# Designing a nanobody against HypC

The target is HypC, a hydrogenase isoenzymes formation protein from Pseudomonadota: MCLAIPAKVVAIDELGENATVMLGEVKKEVSLALVDDVSVDDFVLIHVGYALNKVSEEEAEKTLRLFAQAGVTP

The starting binder is a nanobody of 118 residues: EVKLVESGGGLVQPGGSLRLSCAASGFTGSPNIMGWYRQTPGKQRDLVADIFRSGNTEYGDSVKGRFTISRDNTKNTVYLQMNSLKPEDTAVYYCAAYDFDIGINIYWGQGTQVTVSS

In silico complex, binder last:
């Protein structure tokens, strides 16, 4: 099963090729090669170093709620 | 420190009403989701209702149409209006708050007893 985790974008590089996202308390760099129109404060689903697509804040919250209930943190 | 304080529980007759309140303190902003869960002895906590920062709500099937959740984001307070109460609504009701601004966090209150006695 492929697990995609929602993460908030906190920074984007000057070329728009990579973003820094917040995964729990840890910042991670992900590639934006597979997604368009990402801005700081957007939520994206991440998998294996890539942002796959944008999600709404509410959709991210529903997923993160499941992680909180299970006690899973990155 | 984050604290959740429930109030409004008690003993009520079938068909009656109660209003629960939960005041959250120690958050720097408003929690992403606030809600109510309930638990009877020997069972897992079940979702009663929750409400997102946006105002969108979710309800458990057994309480739809009878219970209404609302929130005041300026006070970080959530309310549960419980109408048409039934004996099967008897449980300990827990307030929950989810905060995802930094980390993936859930916080619980200590619970308030609701007893619906026929």
């Amino acid at each position: 099963m492929c697990l995609a985790i929602p993460a908030k974008v906190v920074a984007i590089d000057e070329l728009g090729e990579n973003a820094t996202v917040m995964l729990g308390e840890v910042k991670k760099e992900v590639s934006l090669a597979l997604v368009d129109d990402v801005s700081v404060d957007d939520f994206v689903l991440i998998h294996v170093g890539y942002a796959l697509n944008k999600v709404s804040e509410e959709e991210a919250e529903k997923t993160l709620r499941l992680f909180a209930q299970a006690g899973v943190t990155p | 420190e984050v604290k959740l304080v429930e109030s409004g529980g008690g003993l009520v007759q079938p068909g009656g009403s109660l209003r629960l309140s939960c005041a959250a303190s120690g958050f720097t902003g408003s929690p992403n989701i606030m809600g109510w869960y309930r638990q009877t002895p020997g069972k897992q906590r079940d979702l009663v209702a929750d409400i997102f920062r946006s105002g969108n709500t979710e309800y458990g099937d057994s309480v739809k149409g009878r219970f209404t959740i609302s929130r005041d984001n300026t006070k970080n307070t959530v309310y549960l209006q419980m109408n048409s109460l039934k004996p099967e609504d008897t449980a300990v009701y827990y307030c929950a708050a989810y905060d995802f601004d930094i980390g993936i966090n859930i916080y619980w209150g200590q619970g308030t007893q609701v007893t619906v006695s026929s």

The site centres on a helical stretch of HypC. Glu57, Glu58, Glu61, Lys62 and Arg65 form a charged face, while Leu64, Phe67 and Ala68 make a hydrophobic patch near Gln69. Beside the helix lie the target's loop around Gly24 and its tail, which ends at Pro74. The nanobody approaches mainly through its binding loops, CDR1, CDR2 and CDR3.

Residues are numbered sequentially along each chain, with no antibody numbering scheme, and both proteins happen to have a Glu58. Each variant is compared with the baseline, the best design up to that point. All structures and outcomes here are computed predictions, and none has been checked in the laboratory.

Variant 1. What does N32D do in CDR1, where Asn32 rests against the target's Glu61 and hydrogen-bonds to it? Prediction: Binding is expected to be far weaker, and no reliable bound arrangement emerges. Aspartate removes the amide's hydrogen-bond donor and puts a negative charge beside a glutamate, so repulsion is a likely cause.

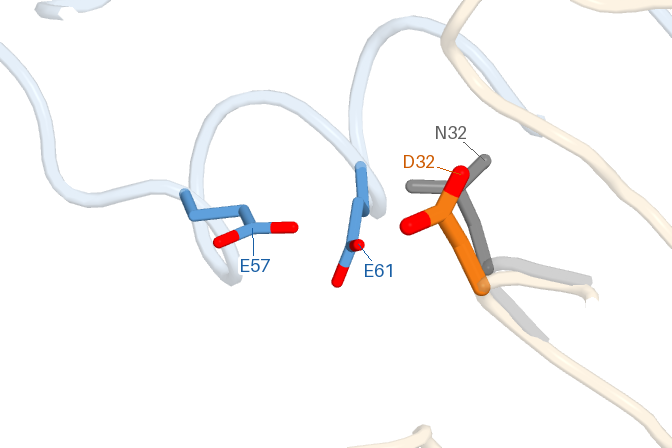
N32D, laid onto the baseline pose, with the old side chain in gray, the new one in orange and the target's Glu57 and Glu61 in blue. Dashes in these pictures mark polar contacts in a single prediction; the text counts only contacts that most of the models share.

Variant 2. In CDR3, Ile104 sits against the target's Leu64, Phe67, Ala68 and Pro74. What happens with I104P? Prediction: Computed affinity falls sharply, and the nanobody's placement becomes uncertain. Proline probably covers less of the hydrophobic patch, and its constrained backbone may distort the loop.

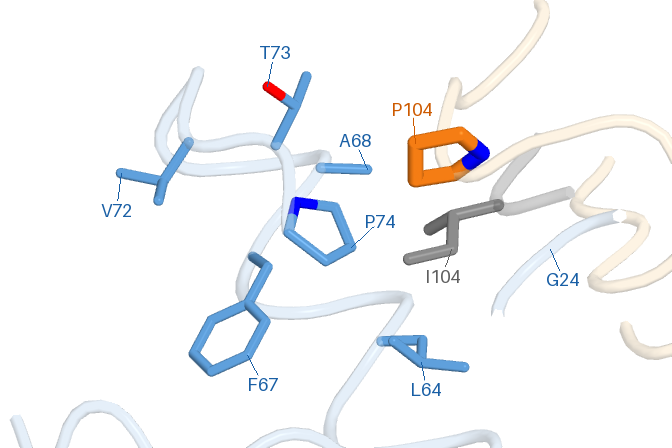
I104P near the target's Leu64, Phe67, Ala68 and Pro74.

Variant 3. How do Y98Q and F100H fare together? The binder's Tyr98 lies along the target's Arg65, Ala68 and Gln69, hydrogen-bonding to the last, while Phe100 meets Glu61, Leu64 and Arg65. Prediction: This is a much poorer predicted binder, with no dependable pose. The more polar side chains may lose the broad contact of the original rings with the helix, though neither replacement is tested alone.

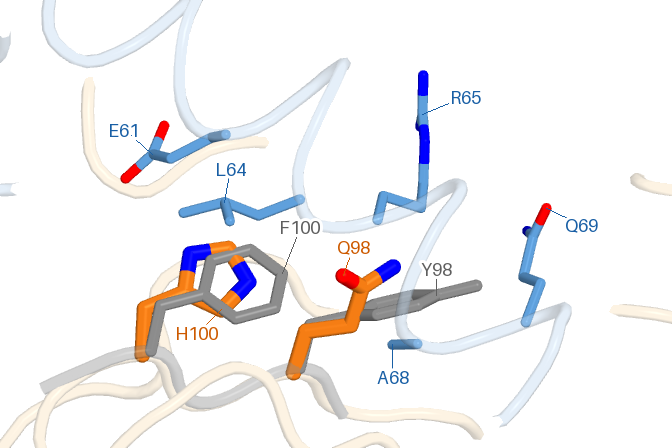
Y98Q and F100H, overlaid on the baseline pose, with the target's Glu61, Leu64, Arg65, Ala68 and Gln69.

Variant 4. What comes of combining N32V, G103S and I104W? The binder's Asn32 hydrogen-bonds to the target's Glu61, Gly103 makes a backbone hydrogen bond with the target's Gly24, and Ile104 occupies the hydrophobic patch. Prediction: Modelled binding is far weaker, and the complex cannot be placed with confidence. Losing the asparagine's polarity, losing the glycine's flexibility or adding bulk could each contribute, and this variant cannot separate them.

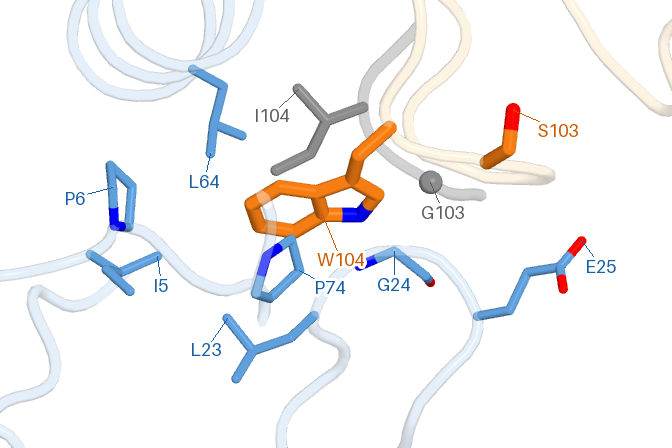
I104W and G103S with target residues including Ile5, Leu23, Gly24 and Leu64.

Variant 5. What about R53S, I102T and I104W? The binder's Arg53 only grazes the target's Glu57, Ile102 brushes Gly24 and Glu25, and Ile104 contacts Leu64, Phe67, Ala68 and Pro74. Prediction: Computed affinity rises, and all three replacements enter the baseline. Ser53 hydrogen-bonds to the target's Glu57 and Glu61, and Thr102 settles against its Glu25. Trp104 keeps the isoleucine's partners and also reaches Ile5, Val72 and Thr73. Elsewhere, the binder's Phe52 gains contact with Arg65 and Ser54 bonds to the target's Glu58, while Asn32 loses its hydrogen bond. Wider hydrophobic coverage and better polar pairing may both help. Evidently, tryptophan alone does not account for variant 4.

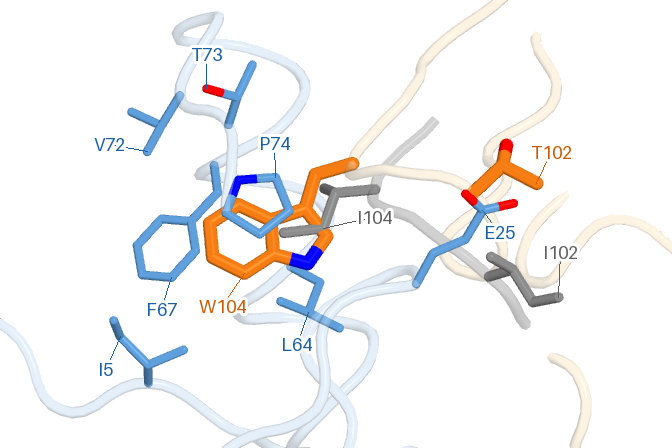
I104W and I102T with the target's Ile5, Glu25, Leu64, Phe67 and Val72 to Pro74.

Variant 6. The binder's Ile106 now leans on the target's Ala68 and Gln69. What is the effect of I106F? Prediction: The variant is expected to be a much weaker binder. No trustworthy pose is available to show why, but a rigid phenyl ring may be too large for this spot against the helix.

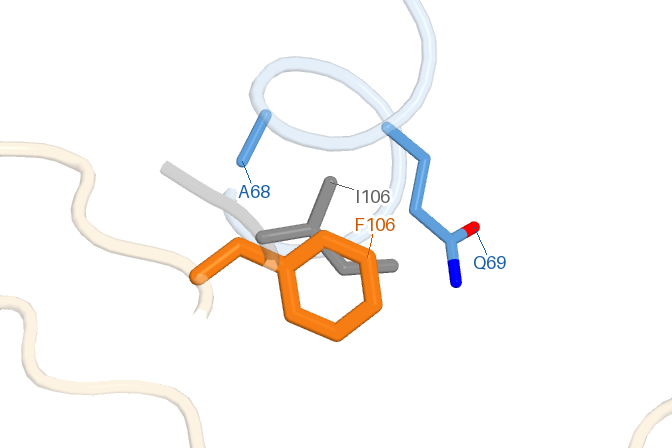
I106F beside the target's Ala68 and Gln69.

Variant 7. What does the reversal W104I do alone, given that Trp104 spans the target's Ile5, helical patch and tail? Prediction: Modelled affinity falls. Isoleucine holds the patch and Pro74 and touches Gly24, but gives up Ile5, Val72 and Thr73. The binder also loses the contact of Thr102 with Glu25 and a salt bridge from its Glu58 to Lys62. This isolates a contribution from tryptophan, most likely the reach of its large ring.

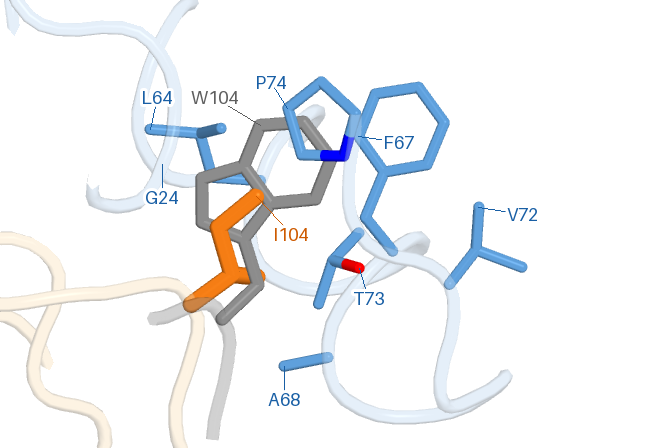
W104I among the target's Gly24, Leu64, Phe67, Ala68 and Val72 to Pro74.

Variant 8. How does the design respond to N32S, T102I and W104I? In the baseline, Asn32 touches the target's Glu61, Thr102 its Glu25, and Trp104 the extended hydrophobic surface. Prediction: Binding is computed to be far weaker. Ser32 still meets Glu61, but Ile102 only skims the target's Met22 and Gly24, and Ile104 covers less. The binder's links from Ser53 to Glu57 and from Glu58 to Lys62 disappear. A new salt bridge from Asp101 to the target's Lys8 and a backbone bond from Gly103 to Gly24 do not compensate. The drop exceeds that of W104I alone, suggesting an added cost at position 32, 102 or both.

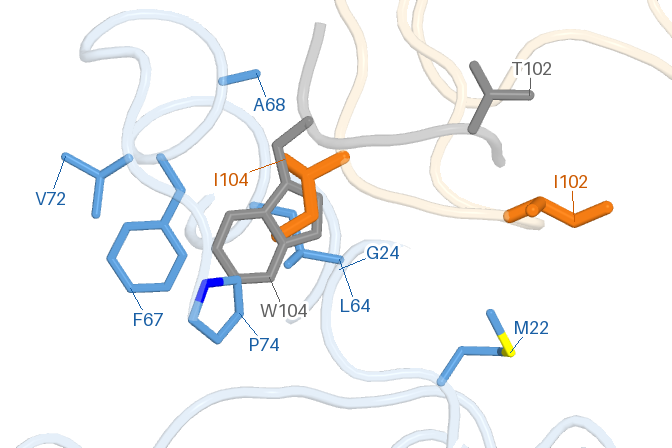
W104I and T102I with target residues including Met22, Gly24, Leu64 and Phe67.

Variant 9. What follows from S54N, D101T and W104I? The binder's Ser54 hydrogen-bonds to the target's Glu58, Asp101 lies at the fringe of Gly24 and Glu25, and Trp104 bridges helix and tail. Prediction: The result is a poorer predicted binder. Asn54 keeps the hydrogen bond, Thr101 stays peripheral, and Ile104 again misses Ile5, Val72 and Thr73. The binder's Asn32 regains its bond to Glu61, while Phe100 leaves Arg65. Given variant 7, losing tryptophan could explain the decline, leaving the other replacements unresolved.

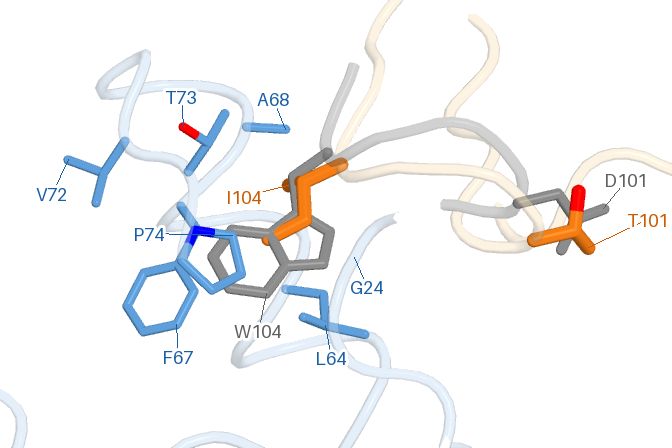
W104I and D101T with target residues including Gly24, Leu64, Phe67 and Pro74.

Variant 10. The binder's Glu58 forms salt bridges with the target's Lys62 and Arg65, whereas Asn105 hardly reaches Ala68. What do E58V and N105M do? Prediction: Expected affinity falls steeply, and the bound geometry is uncertain. Valine cannot pair with those positive charges, which makes it the likelier cause, although methionine may contribute.

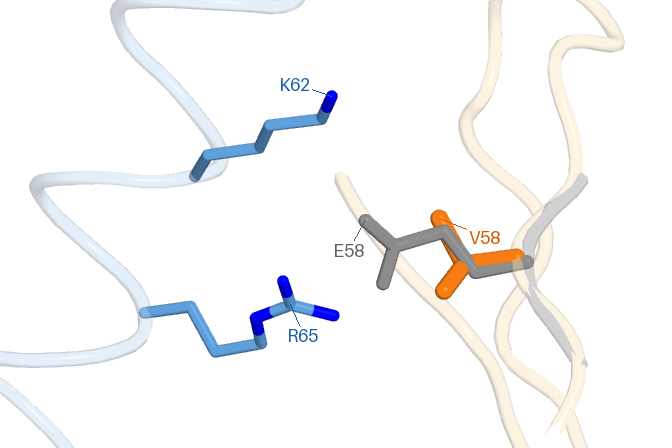
E58V, superimposed on the baseline pose, beside the target's Lys62 and Arg65.

Variant 11. What happens with T57A and D101T? The binder's Thr57 has no persistent target partner, and Asp101 only brushes the target's Gly24 and Glu25. Prediction: This is a better predicted binder, and both replacements are carried forward. Ala57 and Thr101 gain no partners, and Phe100 loses contact with the target's Arg65, so the contacts do not explain the gain. Removing a negative charge near Glu25 might help, but neither replacement can be credited separately.

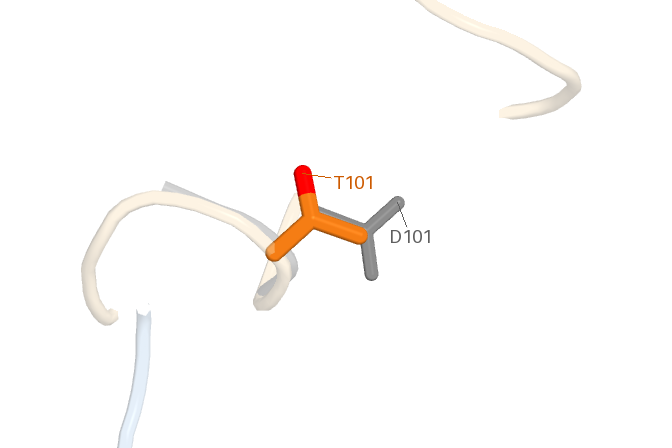
D101T, with no target residue near enough to be drawn.

Variant 12. How do S53M, N56Y and W104Y fare? The binder's Ser53 hydrogen-bonds to the target's Glu61, Asn56 bonds to the target's Glu58, and Trp104 covers the hydrophobic surface. Prediction: Modelled binding is much weaker. Met53 makes no lasting contact, and Tyr56 lies against the target's Glu58 and Lys62 without the hydrogen bond. Tyr104 bonds to the backbone of Gly24 but misses Ile5 and Val72. Contacts also shift at the binder's Asn32, Phe52 and Phe100. Lost CDR2 hydrogen bonds and reduced hydrophobic reach plausibly share the blame.

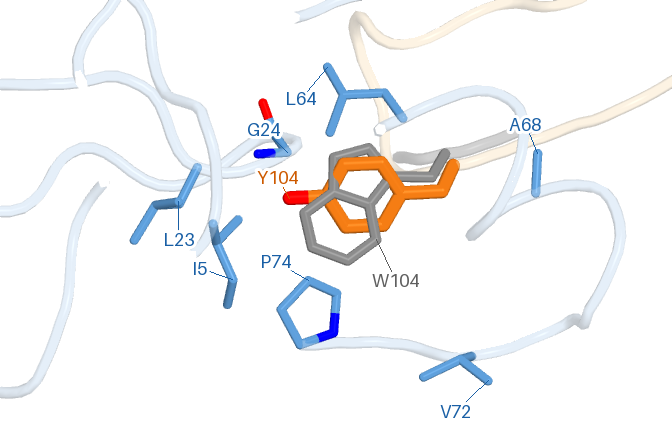
W104Y with target residues including Ile5, Gly24, Leu64 and Val72.

Variant 13. What is the effect of T102I, W104I and I106V? These CDR3 positions respectively touch the target's Glu25, its extended hydrophobic surface and its Ala68. Prediction: Computed affinity falls a long way. Ile102 and Val106 keep their partners and Asn32 recovers its bond to Glu61, but Ile104 holds only Leu64, Phe67 and Ala68. Losing the target's tail and Ile5 probably matters, and the other replacements may add to the cost.

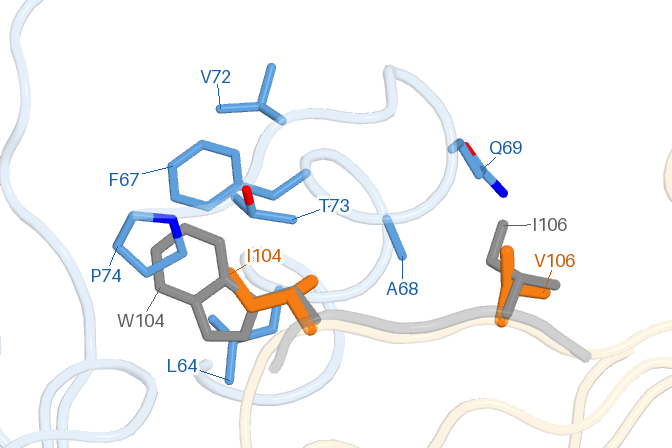
W104I and I106V with target residues including Leu64, Phe67, Ala68 and Gln69.

Variant 14. Starting from those same contacts with Glu25, the hydrophobic surface and Ala68, what do T102P, W104I and I106T do? Prediction: This variant is expected to be a far weaker binder. Pro102 stays against the target's Glu25, but Ile104 covers less than tryptophan and Thr106 almost loses Ala68. The binder regains hydrogen bonds at Asn32 and Gly103, along with the contact of Phe100 with Arg65. Those gains appear too small to offset the thinner hydrophobic contact or any strain from proline.

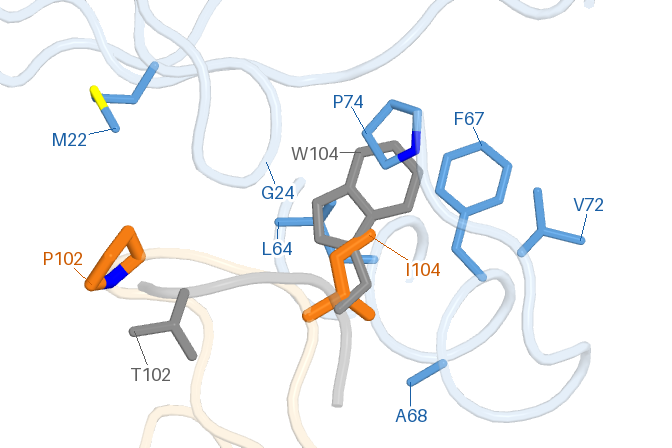
W104I and T102P with target residues including Met22, Gly24, Leu64 and Phe67.

Variant 15. What about E58N and N105S, where the binder's Glu58 pairs with the target's Lys62 and Arg65, and Asn105 grazes Ala68? Prediction: Binding is expected to be much weaker, with no convincing pose. Asparagine is polar but neutral, so this and variant 10 suggest that the negative charge matters. Both also alter position 105, which leaves some doubt.

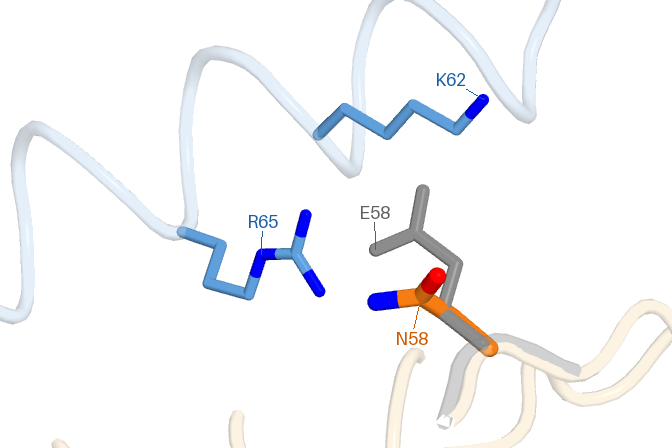
E58N, laid onto the baseline pose, with the target's Lys62 and Arg65.

Variant 16. The binder's Ser54 hydrogen-bonds to the target's Glu58. What does S54N do by itself? Prediction: Modelled affinity rises, and Asn54 joins the baseline. Its partner is unchanged, so the contacts offer no clear explanation, although the longer amide may meet the glutamate at a better distance or angle. In variant 9, the loss of tryptophan may have masked this benefit.

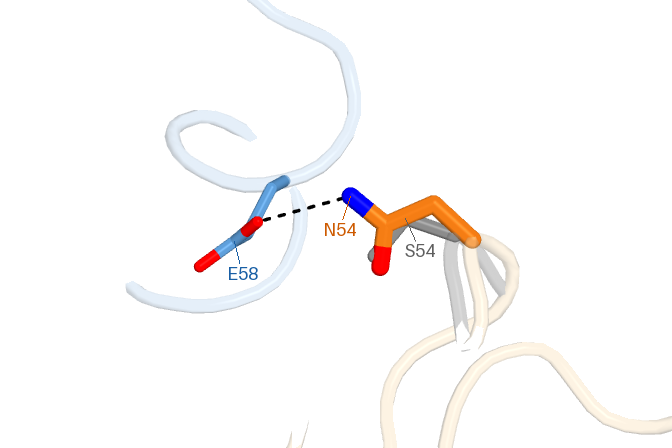
S54N beside the target's Glu58.

Variant 17. What comes of N54S, T101D and W104I? The binder's Asn54 bonds to the target's Glu58, Thr101 skims Gly24 and Glu25, and the surface under Trp104 now includes Leu23. Prediction: The combination is a far poorer predicted binder. Ser54 retains the hydrogen bond, Asp101 has no stable partner, and Thr102 leaves Glu25. Ile104 reaches only the helical patch and Pro74. Variants 7 and 16 favor tryptophan and asparagine individually, so the costs of reversing them probably accumulate.

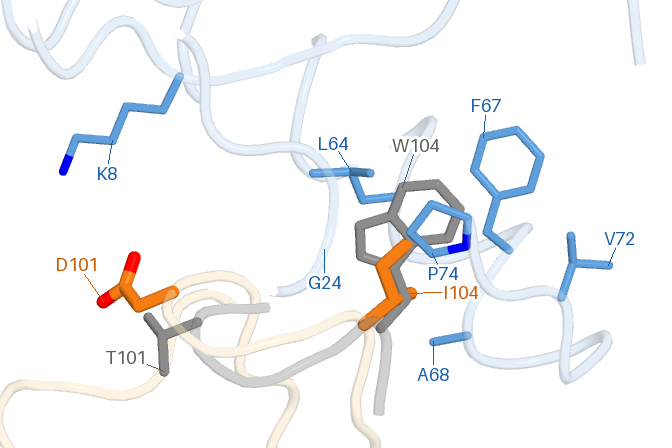
W104I and T101D with target residues including Lys8, Gly24, Leu64 and Phe67.

Variant 18. How does the design respond to D50S, F100L and T102E? The binder's Asp50 forms a salt bridge with the target's Arg65, Phe100 lies over Glu61, Leu64 and Arg65, and Thr102 meets Glu25. Prediction: Computed affinity falls sharply, and no well-defined complex emerges. Removing a charge pair, losing an aromatic ring and placing an acid beside Glu25 are all plausible causes.

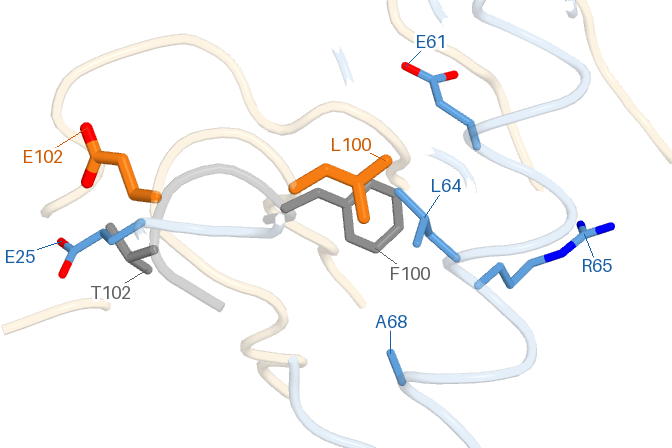
F100L and T102E, overlaid on the baseline pose, with the target's Glu25, Glu61, Leu64, Arg65 and Ala68.

Variant 19. What do N32D and N105R do together, when Asn32 rests on the target's Glu61 and Asn105 only just reaches its Ala68? Prediction: Modelled binding is far weaker, and the pose is unreliable. As in variant 1, aspartate probably repels Glu61. The arginine balances the overall charge but does not rescue the design, and its own effect is unknown.

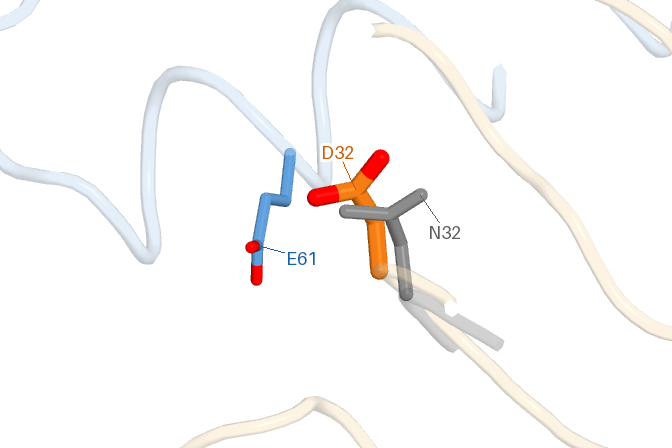
N32D next to the target's Glu61.

The best design overall is variant 16, which carries R53S, S54N, T57A, D101T, I102T and I104W. It is a far better predicted binder than the starting nanobody, and its interface is modelled with confidence.

Its sequence is: EVKLVESGGGLVQPGGSLRLSCAASGFTGSPNIMGWYRQTPGKQRDLVADIFSNGNAEYGDSVKGRFTISRDNTKNTVYLQMNSLKPEDTAVYYCAAYDFTTGWNIYWGQGTQVTVSS

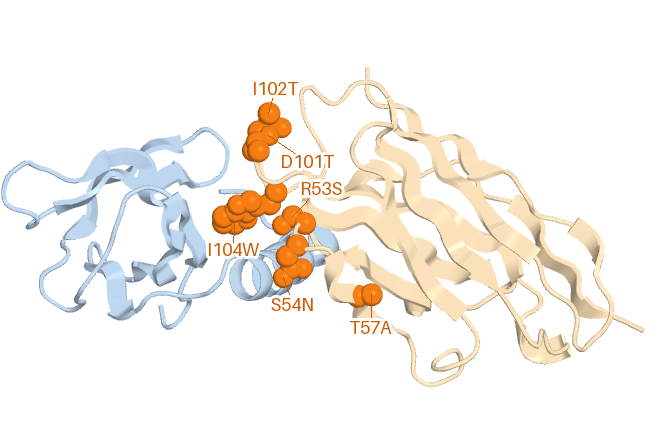
The final complex, with HypC in pale blue, the nanobody in pale orange and the side chains that differ from the start as orange spheres.

What does HypC want from a binder? On the hydrophobic side, the predictions favor a large, flat side chain at binder position 104. Tryptophan there reaches from the target's Leu64, Phe67 and Ala68 to Ile5, Leu23 and the tail. The binder's aromatic Tyr98 and Phe100 and aliphatic Ile106 line the helix, and every variant that alters them is a much poorer predicted binder. Its Ile33, Tyr37 and Phe52 also contact the helix, but are never varied.

On the charged face, the predictions favor local complementarity. The binder's acidic Asp50 pairs with the target's Arg65, and its Glu58 with Lys62 and Arg65. Compact, neutral hydrogen-bond donors (Ser53, Asn54 and Asn56) engage the target's Glu58 and Glu61, with the binder's Asn32 alongside. Threonines at 101 and 102 and alanine at 57 belong to the favored design, though their benefits are seen only in combination.

The predictions argue against an acid at binder position 32, proline or isoleucine in place of Trp104, and phenylalanine at 106. Less directly, they warn against neutralizing the binder's Asp50 or Glu58, or putting bulky side chains at 53 and 56. They favor a nanobody that covers the hydrophobic surface broadly while giving the helix's charged residues compatible neighbours.